The target is a DUF5776 domain-containing protein from Staphylococcus equorum.

Target sequence: MTADKAFVTEINLNKIEGYVSHIPKSVEVIKKCKLYETISFNNDPIKTLKPGMTLDIVDLAFTDKLTPRLKTSDGYYLTANEKFVDIIN

Starting nanobody, numbered sequentially along the chain: QVQLQESGGGLVQPGGSLRLSCAASGRSISDYAASWFRQAPGKEREFVAVAGSDGGNAFYADSVQGRFTVSRDDAKNTVYLQMNSLKPEDTAVYYCAIGPTFSIRGLAAYWGQGTQVTVSS

Co-folded model of the target and the binder:
């Protein structure tokens, strides 16, 4: 039973709605959020980010459960959710 | 420490189907994202599909959306790519990758050696 189900995991996620979908050069914070040392956000944040702040981005990375995260040039992580960030280029 | 072996590639006519497999050894893939990339001659390697460790999420490149399905069988330590409605543009070496994170740039921790898919009439 489980073997047949394990061969058919079709996830029809045509898009990552509401998230940044490519690696931007930088982003602007548009809603208060946090900056973290780890991609999982499992430690205390290192900084609160206020609207208007900008960050240089080097990667769009994903947790093992595929939550997207932006990686800054300083090696930190923040949300890739478009409610909190806008792409600047 | 982790080794990945892709199989299932080959020559197929346009409109045809292939199913690629990626057998992992040395470590369970259950806590890892599992992904497929491809590289055509003279082009940069590009993202194709990724399956999350929880089995619920998957993302696809726009060029394969609706035609390809990524899946995994953690009990067999294997990742799959079902490729339907194949086009000549899908001709490439297909690579499996796993890691505790996934990056569209292909910064995964472990890579397979690739399997050739050729779509030609």
């Amino acid at each position: 039973m489980t073997a047949d189900k394990a061969f058919v995991t079709e996830i029809n996620l045509n898009k990552i709605e509401g998230y940044v979908s490519h690696i931007p050069k930088s982003v602007e914070v548009i809603k208060k959020c946090k900056l973290y040392e780890t991609i999982s956000f499992n430690n205390d944040p290192i900084k609160t980010l206020k609207p208007g702040m900008t960050l240089d981005i080097v990667d769009l990375a994903f947790t093992d459960k595929l939550t997207p995260r932006l990686k800054t040039s300083d090696g930190y992580y923040l949300t890739a959710n478009e409610k909190f960030v806008d792409i600047i280029n | 420490q982790v080794q990945l072996q892709e199989s299932g590639g080959g020559l197929v006519q346009p409109g045809g189907s292939l199913r690629l497999s990626c057998a992992a050894s040395g470590r369970s893939i259950s806590d890892y994202a599992a992904s497929w990339f491809r590289q055509a001659p003279g082009k940069e390697r590009e993202f194709v599909a990724v399956a999350g460790s929880d089995g619920g999420n998957a993302f696809y490149a726009d060029s394969v959306q609706g035609r390809f399905t990524v899946s995994r069988d953690d009990a067999k330590n294997t990742v799959y790519l079902q490729m339907n409605s194949l086009k000549p543009e899908d001709t490439a070496v297909y690579y499996c990758a796993i890691g505790p994170t996934f990056s569209i740039r292909g910064l995964a921790a472990y890579w397979g050696q690739g399997t050739q898919v050729t779509v030609s009439s």

All structures and outcomes here are predicted computationally, not measured by experiment.

## Variant 1: A51F/G56S

A51F/G56S, in the binder's CDR2, scores about level with the starting design. Like the alanine, F51 only grazes target L66, and position 56 makes no lasting contact as glycine or serine. Binder F47 gains contact with target I11, without evident benefit.

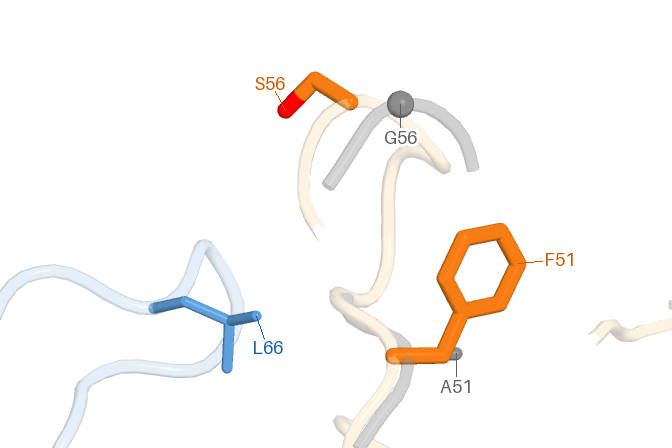
A51F/G56S near target L66, with old side chains gray, new ones orange and target residues blue. Dashes in these pictures mark polar contacts in a single prediction; some don't hold up in repeat predictions, and the text doesn't count them.

## Variant 2: G56Y

G56Y leaves predicted affinity essentially unchanged. The binder shifts on the target, but the aromatic ring, like the glycine, finds no steady partner.

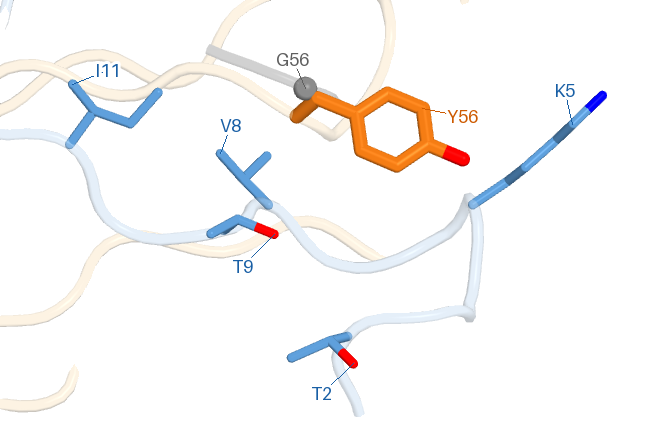
G56Y, shown with target T2, K5, V8, T9 and I11.

## Variant 3: G52A/A58T

G52A/A58T is neither favored nor disfavored by the calculation. In CDR2, the new methyl of A52 rests against target K65 and L66, while position 58 loses its faint contact with L66. Binder F47 and F102 gain packing on target I11 and L66, respectively, but binder N57 lets go of K65 and L66. Gains and losses may cancel.

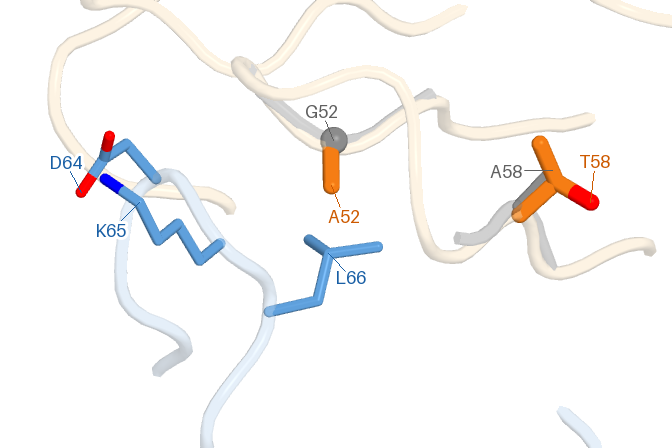
G52A/A58T with target D64, K65 and L66.

## Variant 4: A34P/S53G

A34P/S53G is predicted to bind more weakly, and the variant cannot be placed reliably on the target. Binder S53 in CDR2 had hydrogen-bonded to both the backbone and side chain of target D64, whereas A34 in CDR1 had no stable contact. Losing the serine hydroxyl could explain the result, as could a proline distorting the fold.

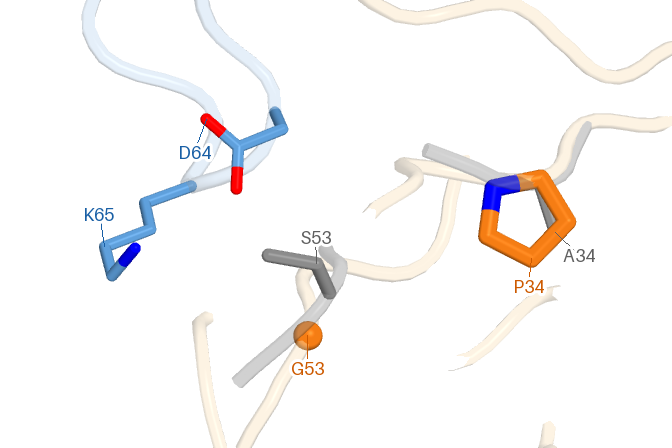
A34P/S53G overlaid on the earlier pose, with target D64 and K65.

## Variant 5: A58T

A58T alone scores on a par with the starting design. Either side chain only brushes target L66, and the added contact between binder F47 and target I11 again brings no clear advantage.

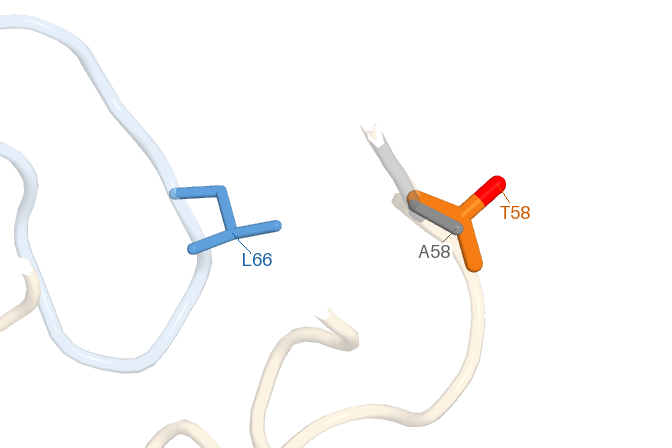
A58T beside target L66.

## Variant 6: G56A

G56A makes no appreciable difference to predicted affinity. Alanine, like serine and tyrosine, forms no persistent contact here, which probably explains why all three are tolerated.

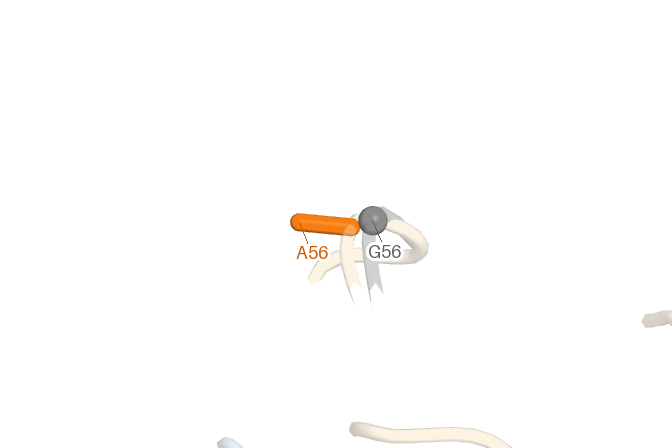
G56A, with no target residue near enough to draw.

## Variant 7: V50W/G56M

V50W/G56M scores below the starting design and yields no trustworthy pose. Binder V50 in CDR2 had sat against target L66, a hydrophobic pairing that may leave no room for tryptophan. The tolerance of position 56 makes V50W the likelier cause, though it is not tested alone.

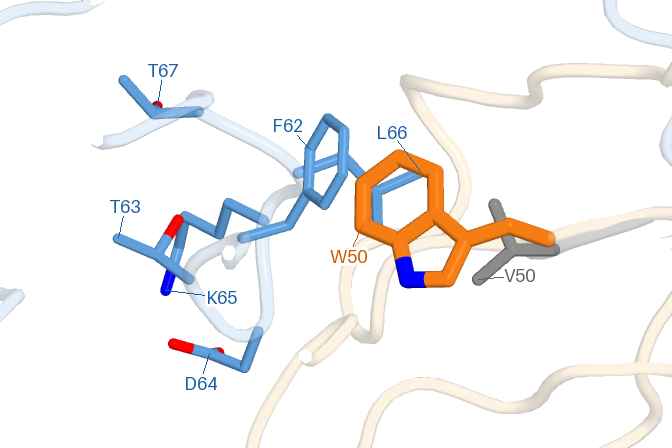
V50W overlaid on the earlier pose, with target F62 through T67.

## Variant 8: G55L/I104L

G55L/I104L is predicted to bind far more tightly and becomes the working design. In CDR3, I104 had packed only against target F62. With the binder repositioned, L104 nestles among target I11, L13, H22, I23, L60 and F62, and its backbone hydrogen-bonds to that of L60. Binder F47 and F102 now reach target I11, and binder S103 meets A61, although binder P100 loses its backbone bond to D64.

Leucine branches farther from the backbone than isoleucine, which may let it enter this largely hydrophobic pocket. Position 55 in CDR2 has no steady contact before or after, so the contacts point to L104, but the substitutions are not separated.

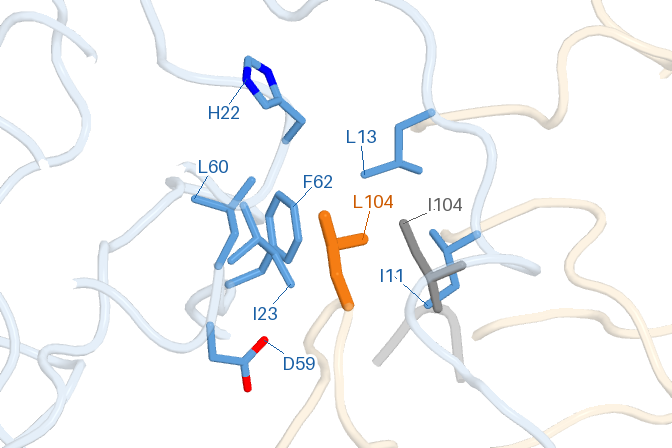
I104L with target I11, L13, H22, I23, L60 and F62.

## Variant 9: D54E

D54E scores about the same as the working design and is not kept. Both acidic side chains lie against target K65 from CDR2, so the extra methylene seems to add nothing.

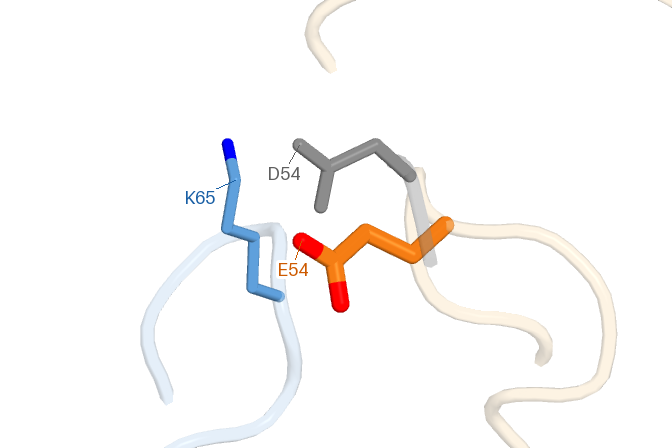
D54E beside target K65.

## Variant 10: S103W/L104R

S103W/L104R is strongly disfavored by the calculation, leaving the binding mode uncertain. Tryptophan removes the hydroxyl that bonded to target D59 and adds bulk beside A61. Arginine brings a charge where leucine filled the hydrophobic pocket, and burying a charge is usually costly. Either change could unseat CDR3.

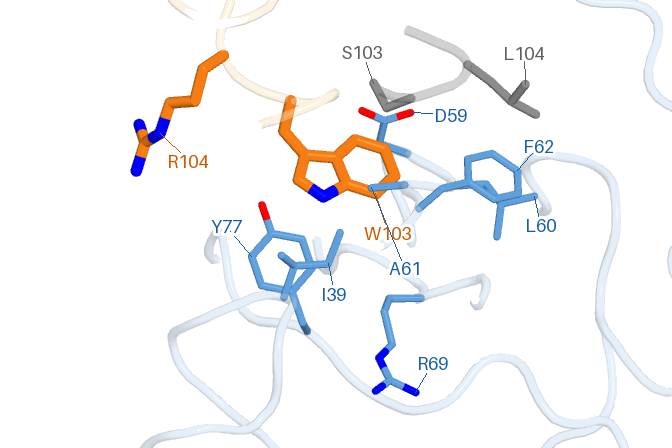
S103W/L104R overlaid on the earlier pose, with target residues including D59 through F62.

## Variant 11: F102D/L104A

With F102D/L104A, predicted affinity is much lower, and no dependable pose emerges. The ring of binder F102 had covered target I11 and F62, a nonpolar surface poorly suited to aspartate. Alanine is probably too short to fill the pocket that L104 occupied, so both changes likely sacrifice hydrophobic packing.

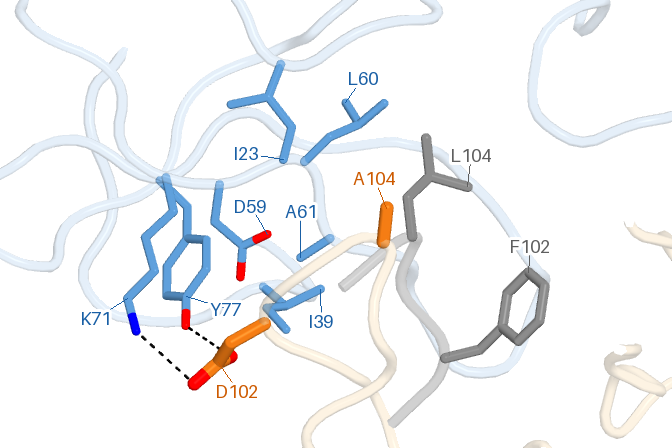
F102D/L104A with target residues including I23, D59, L60 and A61.

## Variant 12: G52H/L107V

G52H/L107V scores far below the working design. H52 presses on target D64 and L66, which glycine only skimmed, while V107 in CDR3 loses leucine's light touch on target F7. The pose moves, breaking binder F47's contact with target I11, V50's with L66, and S53's backbone bond with D64. Histidine may gain its contacts by displacing its neighbors, though V107 could share responsibility.

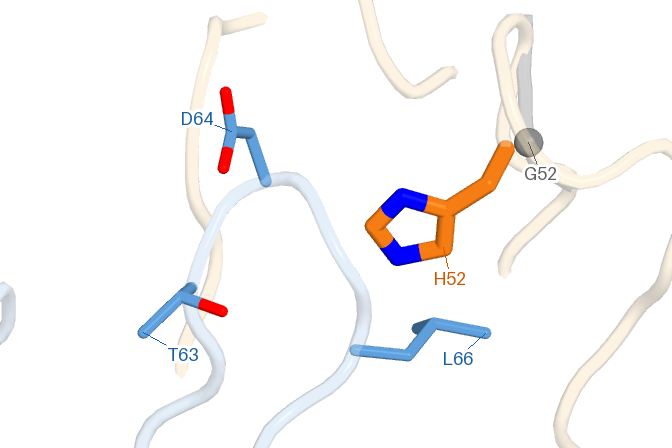
G52H with target T63, D64 and L66.

## Variant 13: D31M/S53N

D31M/S53N is predicted to bind more weakly. Position 31 in CDR1 stays at the fringe of target D64. N53 keeps the backbone pairing and a hydrogen bond with D64 and adds one to target K65, but lacks serine's additional bond to the D64 backbone. The shorter serine may fit this loop better, although an effect of M31 cannot be excluded.

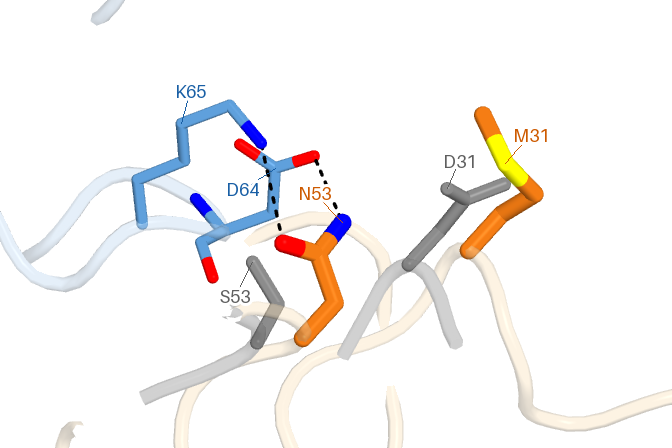
D31M/S53N with target D64 and K65.

## Variant 14: A33L/A108R

A33L/A108R is favored by the calculation and is carried forward. In CDR1, A33 had scarcely reached target D64 and L66, whereas the longer leucine packs against both, plausibly filling a gap. In CDR3, R108 grazes target K5, where alanine had no steady contact. Binder S53 also gains a hydrogen bond to target K65, and binder Y110 settles on target A3. Either substitution, or both, may supply the gain.

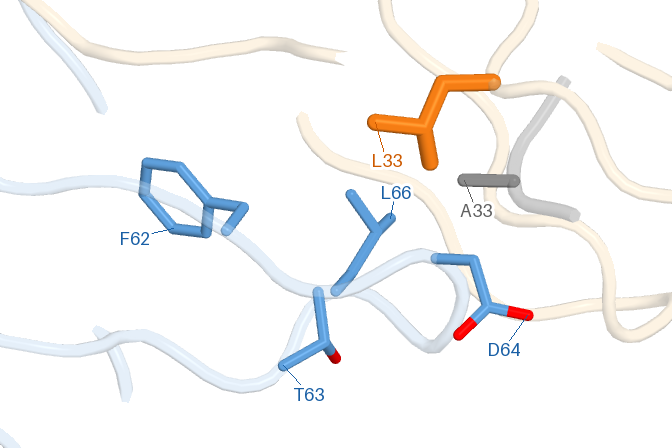
A33L with target F62, T63, D64 and L66.

## Variant 15: D31R/S103L

Predicted affinity is lower for D31R/S103L than for the new working design. Despite its opposite charge, R31 hardly engages target D64. L103 lies against target D59 and A61 but cannot form serine's side-chain hydrogen bond to D59, a plausible cost. Nearby, binder L104 gains a backbone bond to D59 and loses contact with target H22, while binder Y110 trades target A3 for M1.

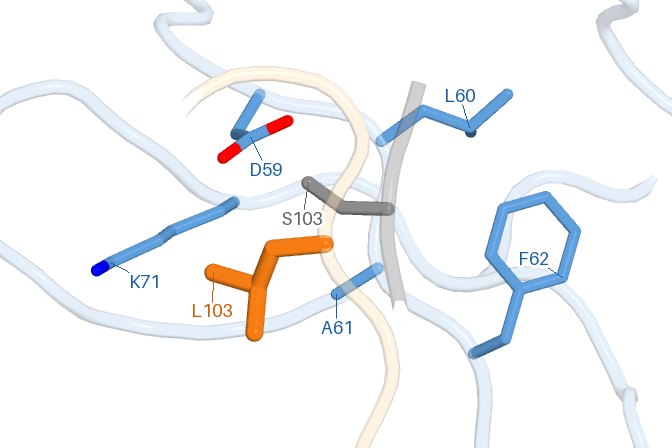
S103L with target D59 through F62 and K71.

## Variant 16: N57P/F102L

N57P/F102L is predicted to bind much more weakly. P57 loses asparagine's hydrogen bond to the target K65 backbone and most of its contact with L66. L102 retains the backbone bond to target F62 but not the ring's packing on I11 and F62. Binder L104 also loses a backbone bond to target I11, and binder Y110 leaves A3. Weakening CDR2 and CDR3 together may explain the size of the drop.

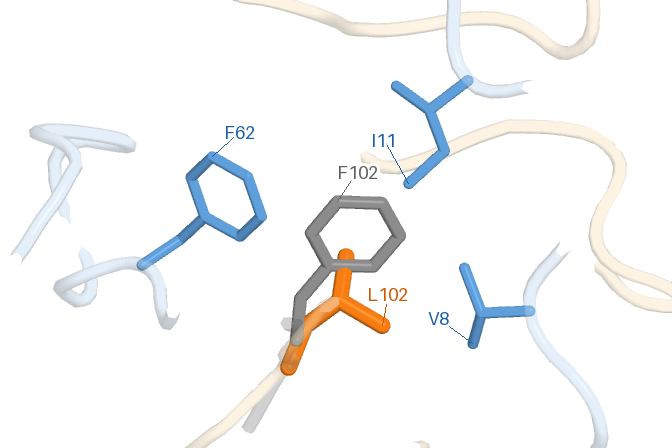
F102L with target V8, I11 and F62.

## Variant 17: G52V/S103F

The calculation strongly disfavors G52V/S103F and finds no convincing placement for it. Valine adds bulk near target D64 and L66, and phenylalanine replaces the hydroxyl that bonded to target D59. Crowding at either site is plausible, but there are no reliable new contacts to confirm it.

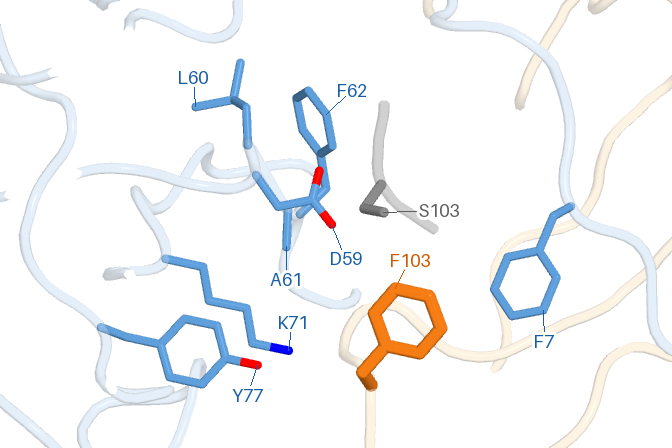
S103F overlaid on the earlier pose, with target residues including D59 through F62.

## Variant 18: D31G

D31G scores above the working design and replaces it. Position 31 remains in only marginal contact with target D64, and binder Q65 loses a hydrogen bond to target N14, so the contacts do not explain the gain. Glycine might relieve repulsion from D64 or let CDR1 relax. Methionine and arginine also removed the negative charge, but their accompanying substitutions may have masked any benefit.

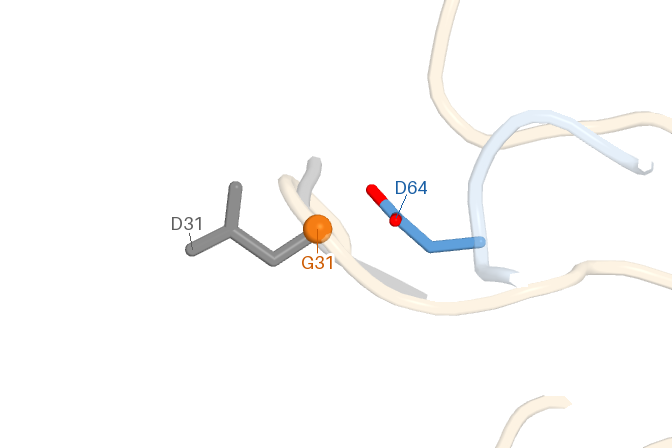
D31G near target D64.

## The resulting design

The best design carries D31G/A33L/G55L/I104L/A108R and is predicted to bind far more tightly than the starting nanobody, with a confidently modelled interface.

Final sequence: QVQLQESGGGLVQPGGSLRLSCAASGRSISGYLASWFRQAPGKEREFVAVAGSDLGNAFYADSVQGRFTVSRDDAKNTVYLQMNSLKPEDTAVYYCAIGPTFSLRGLRAYWGQGTQVTVSS

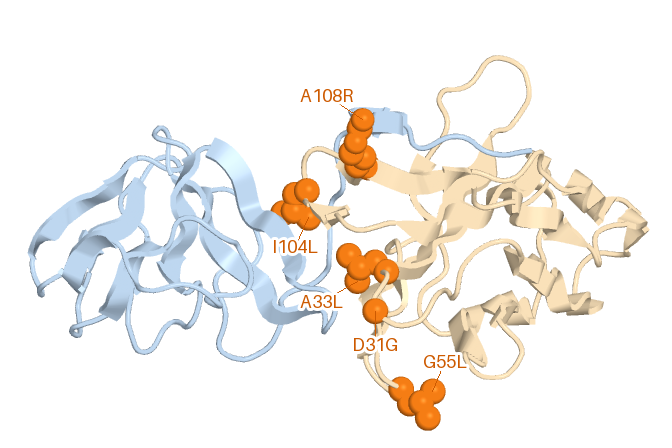
The whole final complex, with the target pale blue, the binder pale orange and side chains that differ from the start as orange spheres.

## What this target wants from a binder

The predictions favor a CDR3 that pairs its backbone with target K5, F7, T9, I11, L60 and F62. Along it, they prefer an aromatic ring at 102 over target I11 and F62, a small hydrogen-bonding serine at 103 for D59, and leucine at 104 in the hydrophobic pocket. In the final model, binder R108 forms a salt bridge with target D4, and framework residues F37, F47 and W111 help cover target F7 and I11.

Around target D64 to L66, the calculations favor polar S53 and N57 for hydrogen bonding, with nonpolar L33, V50 and F59 against L66. Glycine is preferred to aspartate at binder position 31, while the changes tried at 51, 54, 56 and 58 offer no gain.

The substitutions to avoid are inferred from paired changes: anything larger than alanine at 52, tryptophan at 50, bulky residues at 103, arginine or alanine at 104, proline at 34 or 57, and replacement of S53 or F102.